The target is the carrier domain of the nonribosomal peptide synthase roqA from Penicillium rubens.

Target sequence: KPTTEQERFVRASFATALSLNEEAIGMDDSFFALGGDSITAMRVLTLCRRRNMAISMQEFLSKNTVTLFCKHVILIQ

Starting nanobody, numbered sequentially along the chain: QVQLVESGGGLVQVGGSLRLSCVVSGSGFNLGFVGWYRQAPGKRREMVADISGGGDTFYAGSVKGRFTISRDNAKKTSYLQMNNVKPEDTGVYYCRLEAKGDYWGQGTQVTVSS

Predicted complex (target, then binder):
């Protein structure tokens, strides 16, 4: 279960991009194993940038769960 | 085609309340983020509140505790309840749907008078 506002937002962003209910997104589920691809991944990156959270596509490919994303995201100044 | 129509704007006195509505036609509402943004003259459009498809809410610090965003998926409508309004809340309020696409309404004017 998400415990921070950041984790709640990222999980919701995964859900929106994948057209899944938020309850279907486990904190440690791989975005790509849930059916994600490069197009839906770009949607996640775009949604998160609106909240000053940036991660490169390259980094997202390896940090591809809600938990890992939140540990590696960079705050945009 | 997706269309968003805001309503409920108008003149409100400082300390008063106003409720904005955003009705969405077309697809994507139920699982998309709905956001409310505002733009004052000479300023950039800023996020005021977001609500996810699952109902999680997110607020700008300047409106926390005063504004409440909600959604009614059966009516494809989002509401922004504005309480204890301040002069700096004056501006055009836009709703935004982020789903497969990214869509904006035309906006509704809110003017806070003393």
């Amino acid at each position: 279960k998400p415990t921070t506002e950041q984790e709640r937002f990222v999980r919701a962003s995964f859900a929106t991009a994948l057209s899944l209910n938020e309850e279907a997104i486990g904190m440690d589920d791989s975005f790509f194993a849930l059916g994600g691809d490069s197009i839906t991944a770009m949607r996640v990156l775009t949604l998160c940038r609106r909240r000053n959270m940036a991660i490169s596509m390259q980094e997202f490919l390896s940090k591809n769960t809600v938990t890992l994303f939140c540990k590696h995201v960079i705050l945009i100044q | 085609q997706v269309q968003l129509v805001e309503s409920g704007g108008g003149l409100v006195q400082v300390g008063g309340s106003l409720r904005l509505s955003c009705v969405v036609s077309g697809s994507g509402f139920n699982l998309g983020f709905v956001g409310w943004y505002r733009q004052a003259p000479g300023k950039r459009r800023e996020m005021v509140a977001d609500i996810s498809g699952g109902g999680d809410t997110f607020y700008a610090g300047s409106v926390k505790g005063r504004f409440t965003i909600s959604r009614d998926n059966a009516k494809k409508t989002s509401y922004l309840q504005m309480n204890n309004v301040k002069p700096e809340d004056t501006g055009v309020y836009y709703c935004r749907l982020e789903a497969k696409g990214d869509y904006w309404g035309q906006g509704t004017q809110v003017t806070v008078s003393s």

All structures and outcomes here are computed, and none has been checked by experiment.

The first trial puts methionine in place of Leu31, in the binder's CDR1, and predicted affinity is about the same. Both residues make a backbone hydrogen bond to the target's Thr16, while the side chain trades contact with Ser19 for contact with Leu20. One sizeable nonpolar group seems to serve as well as another beside this target loop. The starting design remains the running best.

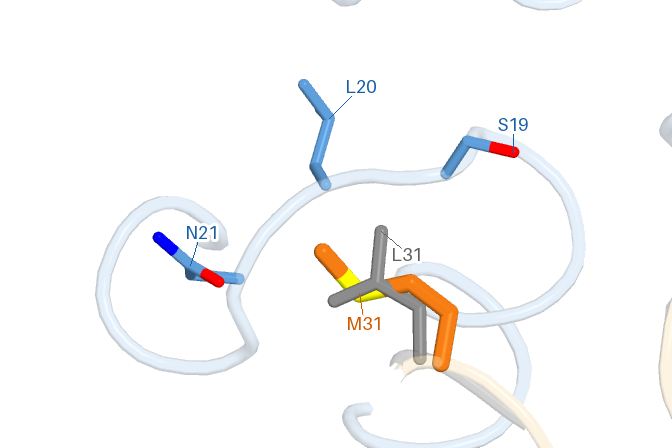
Methionine in place of Leu31 near Ser19, Leu20 and Asn21, with the old side chain gray, the new one orange and target residues blue. Only one of the repeated predictions is pictured each time, with dashes for its possible hydrogen bonds; the description keeps to bonds found in a majority of the models.

Threonine in place of Lys100, in CDR3, scores level with the running best. The lysine only grazes the target's Arg43, whereas the threonine makes a backbone hydrogen bond to it, and the binder's Asp56 gains a salt bridge with the target's Arg8. New contacts evidently do not guarantee a predicted gain, and Lys100 stays.

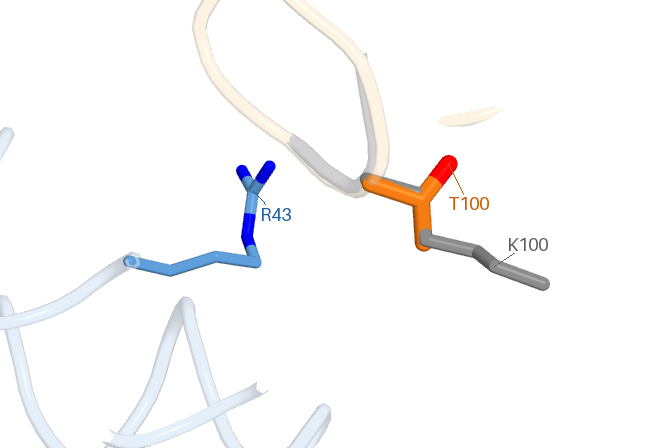
Threonine in place of Lys100, with the target's Arg43.

Lysine in place of Asp50, in CDR2, brings a large predicted loss. The aspartate forms a salt bridge with the target's Arg51, and the variant cannot be placed on the target with confidence. Reversing the charge probably turns an attraction into a repulsion, so Asp50 is retained.

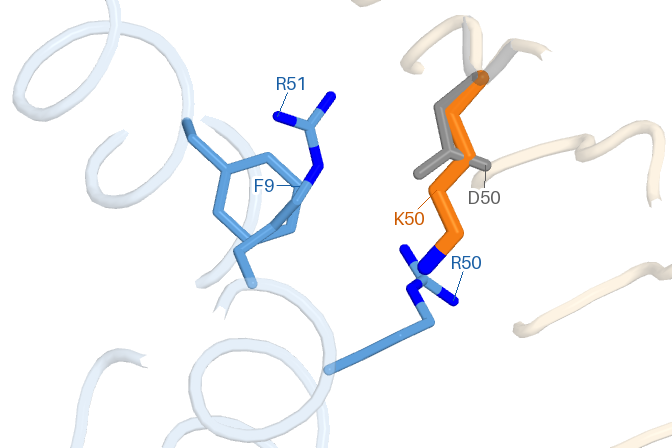
Lysine in place of Asp50, overlaid on the earlier pose, with the target's Phe9, Arg50 and Arg51.

Aspartate in place of Phe33, in CDR1, is strongly disfavored by the calculation. The phenylalanine lies against the target's Phe9, Ala12, Ser13, Thr16 and Leu47, and no reliable binding mode emerges without it. A small charged group is presumably unable to cover this largely nonpolar helical surface and costly to bury there. Phe33 stays.

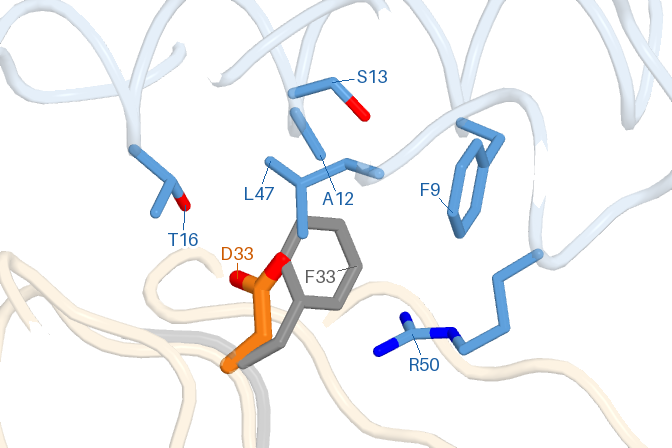
Aspartate in place of Phe33, overlaid on the earlier pose, with the target's Phe9, Ala12, Ser13, Thr16, Leu47 and Arg50.

With proline in place of Gly53, in CDR2, predicted affinity is lower. The glycine brushes the target's Glu22, and the proline brushes Thr16. More tellingly, the binder's Ser52 and Gly54 both lose their hydrogen bonds to Glu22. Proline's rigid backbone likely reshapes the loop, a cost apparently not repaid when the binder's Asp56 escapes Glu22's like charge and pairs with Arg8. The glycine is kept.

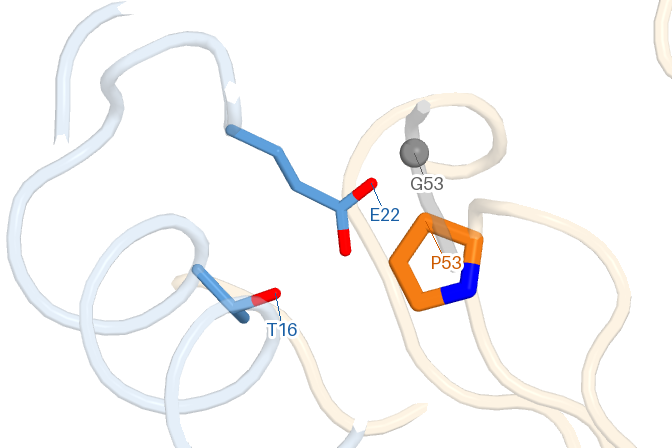
Proline in place of Gly53, with the target's Thr16 and Glu22.

Serine in place of Gly101, in CDR3, gives a predicted gain and becomes the running best. A marginal contact with the target's Arg43 becomes a backbone hydrogen bond, and the binder's Asp102 gains a salt bridge to the same arginine. Elsewhere, the binder's Leu31 reaches Asn21, while Phe33 loses Leu47 and Phe58 loses Arg8. Serine is less flexible than glycine and may settle the loop where Asp102 can pair with Arg43.

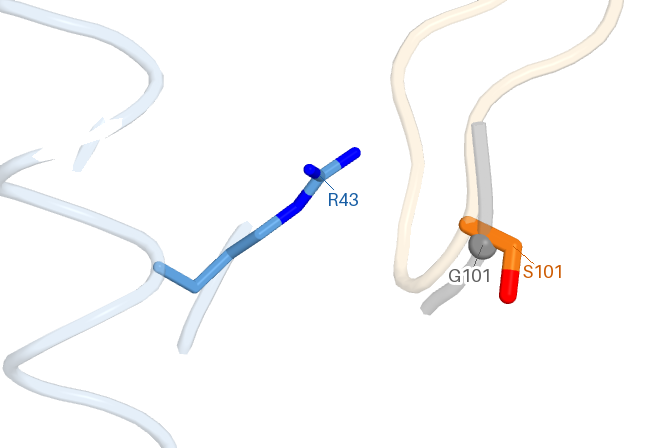
Serine in place of Gly101, with the target's Arg43.

Phenylalanine in place of Ala99, also in CDR3, scores above the running best and is carried forward with Ser101. The backbone hydrogen bond to the target's Arg43 persists, and the ring now reaches Ser19, which alanine does not. The binder's Phe58 also regains contact with the target's Arg8. The larger side chain plausibly fills space left open beside the target loop.

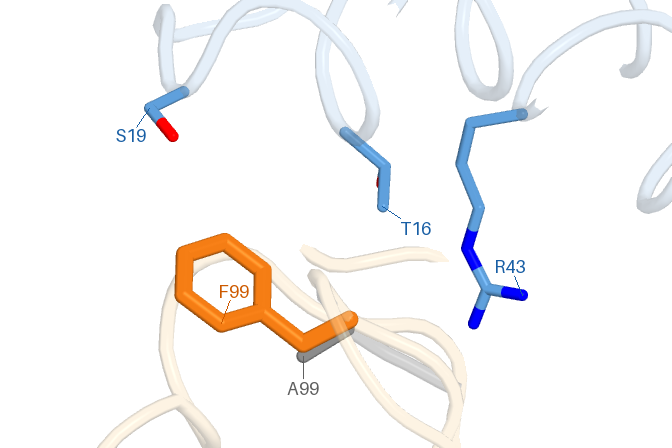
Phenylalanine in place of Ala99, with the target's Thr16, Ser19 and Arg43.

Methionine in place of Ser52, in CDR2, is disfavored by the calculation. The serine's hydrogen bond to the target's Glu22 gives way to contacts with Phe9 and Ala12. The binder's Phe33 regains Leu47 and Lys100 bonds to Ser19, though Phe58 loses Arg8. The added contacts seem not to compensate for the lost bond to Glu22, and Ser52 stays.

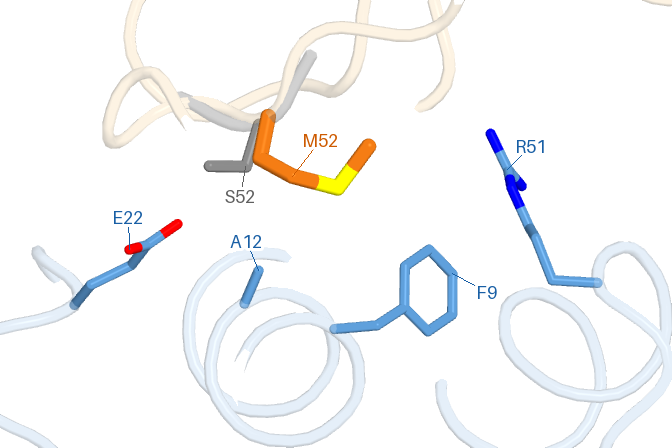
Methionine in place of Ser52, with the target's Phe9, Ala12, Glu22 and Arg51.

Asparagine in place of Ser52 scores far below the running best. Although it can donate hydrogen bonds, it makes none to the target's Glu22 and rests against Ala12. The binder's Phe58 loses Glu5 and Arg8, while Asp56 pairs with Arg8. Taken with the methionine, this suggests that the position needs serine's short reach as well as its polarity, and the serine is again retained.

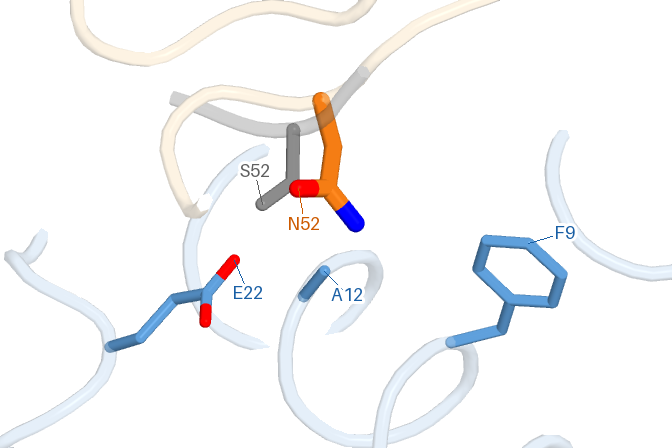
Asparagine in place of Ser52, with the target's Phe9, Ala12 and Glu22.

With asparagine in place of Asp102, in CDR3, predicted affinity is much lower. The aspartate forms salt bridges with both Arg43 and Arg50 of the target, whereas the amide manages only a hydrogen bond to Arg50. The binder's Phe99 also loses its backbone bond to Arg43, though Phe33 and Lys100 pick up contacts. Since the two side chains are nearly the same shape, charge is the likely reason. Asp102 stays.

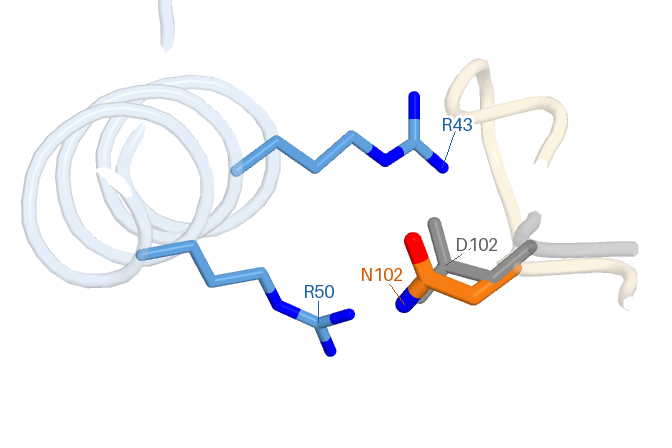
Asparagine in place of Asp102, with the target's Arg43 and Arg50.

Alanine in place of Leu31 produces a predicted loss, so the leucine remains. The backbone hydrogen bond to the target's Thr16 survives, but the side-chain contact with Ser19 disappears. Methionine is tolerated here and alanine is less so, which suggests that the side chain must be long enough to reach the target loop.

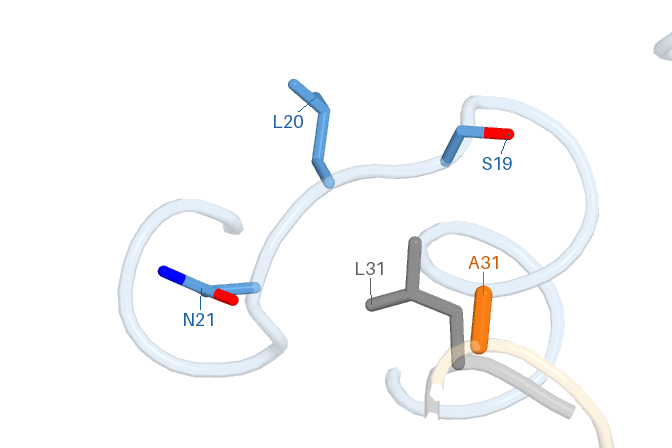
Alanine in place of Leu31, with the target's Ser19, Leu20 and Asn21.

Leucine in place of Phe99 scores below the running best. It keeps the backbone bond to the target's Arg43 but, like alanine, misses Ser19. The binder's Phe58 loses Arg8, while Phe33 gains Arg51 and Lys100 bonds to Arg43. Nonpolar character alone appears insufficient without the ring's reach, and Phe99 is kept.

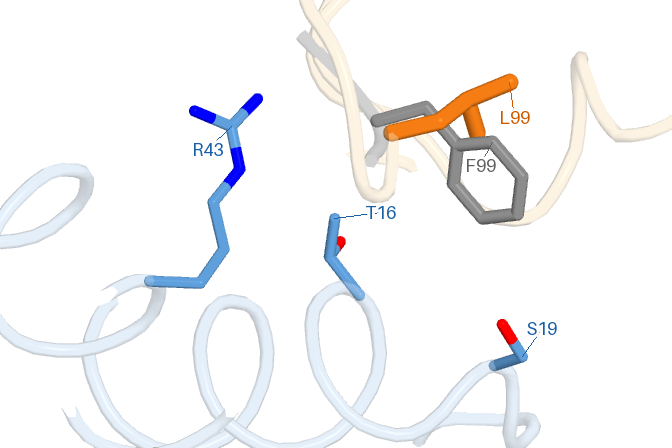
Leucine in place of Phe99, with the target's Thr16, Ser19 and Arg43.

Asparagine in place of Gly54, in CDR2, causes a large predicted loss. The backbone hydrogen bond to the target's Glu22 remains, and the new side chain adds contact with that residue, so the contacts do not explain the result. This turn may simply have little room for a side chain. Gly54 stays.

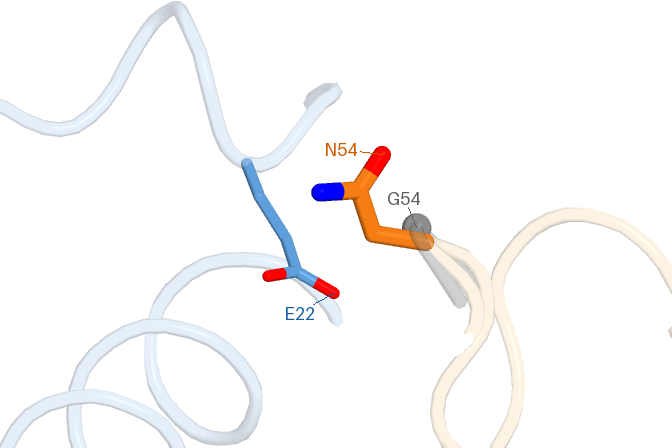
Asparagine in place of Gly54, with the target's Glu22.

Tyrosine in place of Gly54, together with tryptophan in place of Phe99, is heavily disfavored by the calculation. The tyrosine lies against the target's Asn21 and Glu22 without the backbone bond, and the tryptophan only skims Thr16 and Arg43. The binder's Leu31 loses Thr16 and Ser19, and Phe33 loses Ser13, while Asp56 and Thr57 engage Arg8. The added bulk may shift the binder, but neither substitution can be blamed alone, and neither is kept.

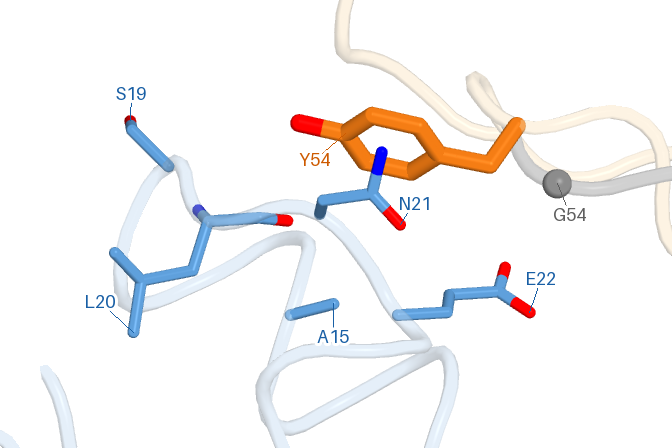
Tyrosine in place of Gly54, with the target's Ala15, Ser19, Leu20, Asn21 and Glu22.

Serine in place of Asp56 and leucine in place of Phe58, both in CDR2, together give higher predicted affinity and form the new running best. The serine keeps contact with the target's Arg8, adds Phe9 and removes a negative charge from beside Glu22. The leucine keeps Phe9 but gives up Glu5 and Arg8, and the binder's Phe33 gains Leu47 and Arg51. Reduced repulsion and a closer fit are both plausible, and this trial cannot separate them.

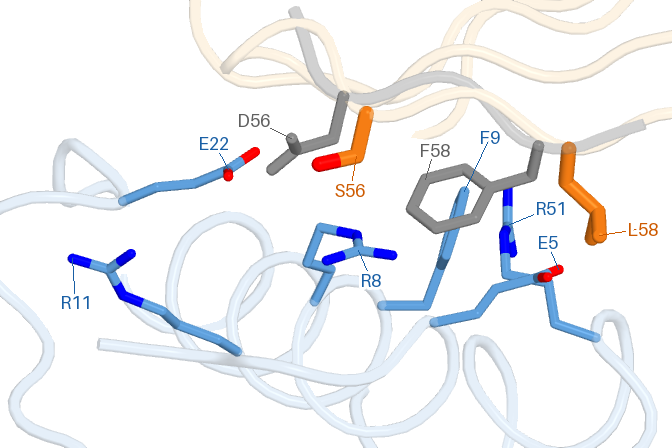
Serine in place of Asp56 and leucine in place of Phe58, with the target's Glu5, Arg8, Phe9, Arg11, Glu22 and Arg51.

Glutamate in place of Ser56, with isoleucine in place of Lys100, scores far below the running best. The serine touches the target's Arg8 and Phe9, and the lysine grazes Ser19 and Arg43, but the variant yields no dependable complex to compare. A negative charge returning near the target's Glu22 could be responsible, although the isoleucine may contribute too. Both substitutions are dropped.

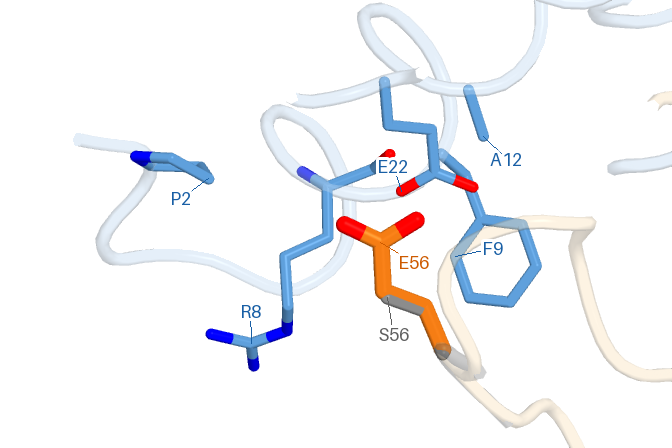
Glutamate in place of Ser56, overlaid on the earlier pose, with the target's Pro2, Arg8, Phe9, Ala12 and Glu22.

Phenylalanine in place of Leu58, restoring the original residue, is a predicted loss. The ring touches the target's Glu5 as well as Phe9, but the binder's Ser56 loses Arg8 and Phe9, and Leu31 loses Asn21. Leucine therefore helps in its own right when Ser56 is present, perhaps by letting its neighbors sit closer, and it stays.

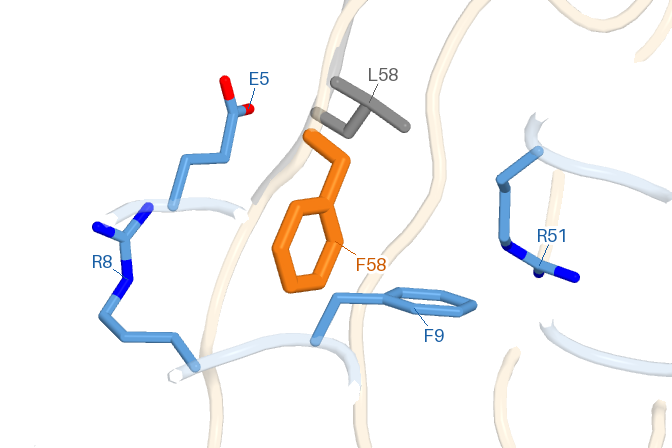
Phenylalanine in place of Leu58, with the target's Glu5, Arg8, Phe9 and Arg51.

The best design overall carries Ser56, Leu58, Phe99 and Ser101. It scores far above the starting nanobody, and its interface is predicted with confidence.

Final sequence: QVQLVESGGGLVQVGGSLRLSCVVSGSGFNLGFVGWYRQAPGKRREMVADISGGGSTLYAGSVKGRFTISRDNAKKTSYLQMNNVKPEDTGVYYCRLEFKSDYWGQGTQVTVSS

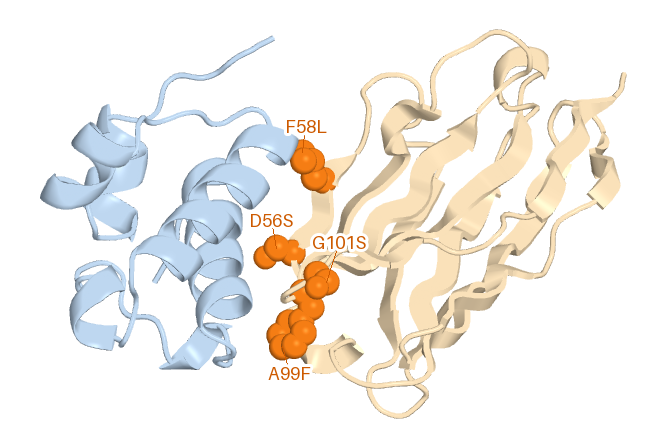
The final complex, with the target pale blue, the binder pale orange and the side chains that differ from the start as orange spheres.

Against this target, the predictions favor a nonpolar center flanked by acidic side chains. The binder's Phe33 covers the surface around the target's Phe9, Ala12 and Leu47, with leucine preferred to phenylalanine at binder position 58. The target loop around Ser19 is best met by leucine or methionine at 31 and phenylalanine at 99. The binder's Asp50 and Asp102, along with the untested Glu98, pair with the target's Arg43, Arg50 and Arg51, and serine at 101 appears to support that arrangement.

Around the target's Glu22, the predictions favor small, uncharged binder residues: serine at 52, glycine at 53 and 54, and, less certainly, serine at 56. They disfavor stiffening or enlarging that turn, putting aspartate at 33, shortening the side chains at 31 or 99, and reversing or removing the charges that face the target's arginines.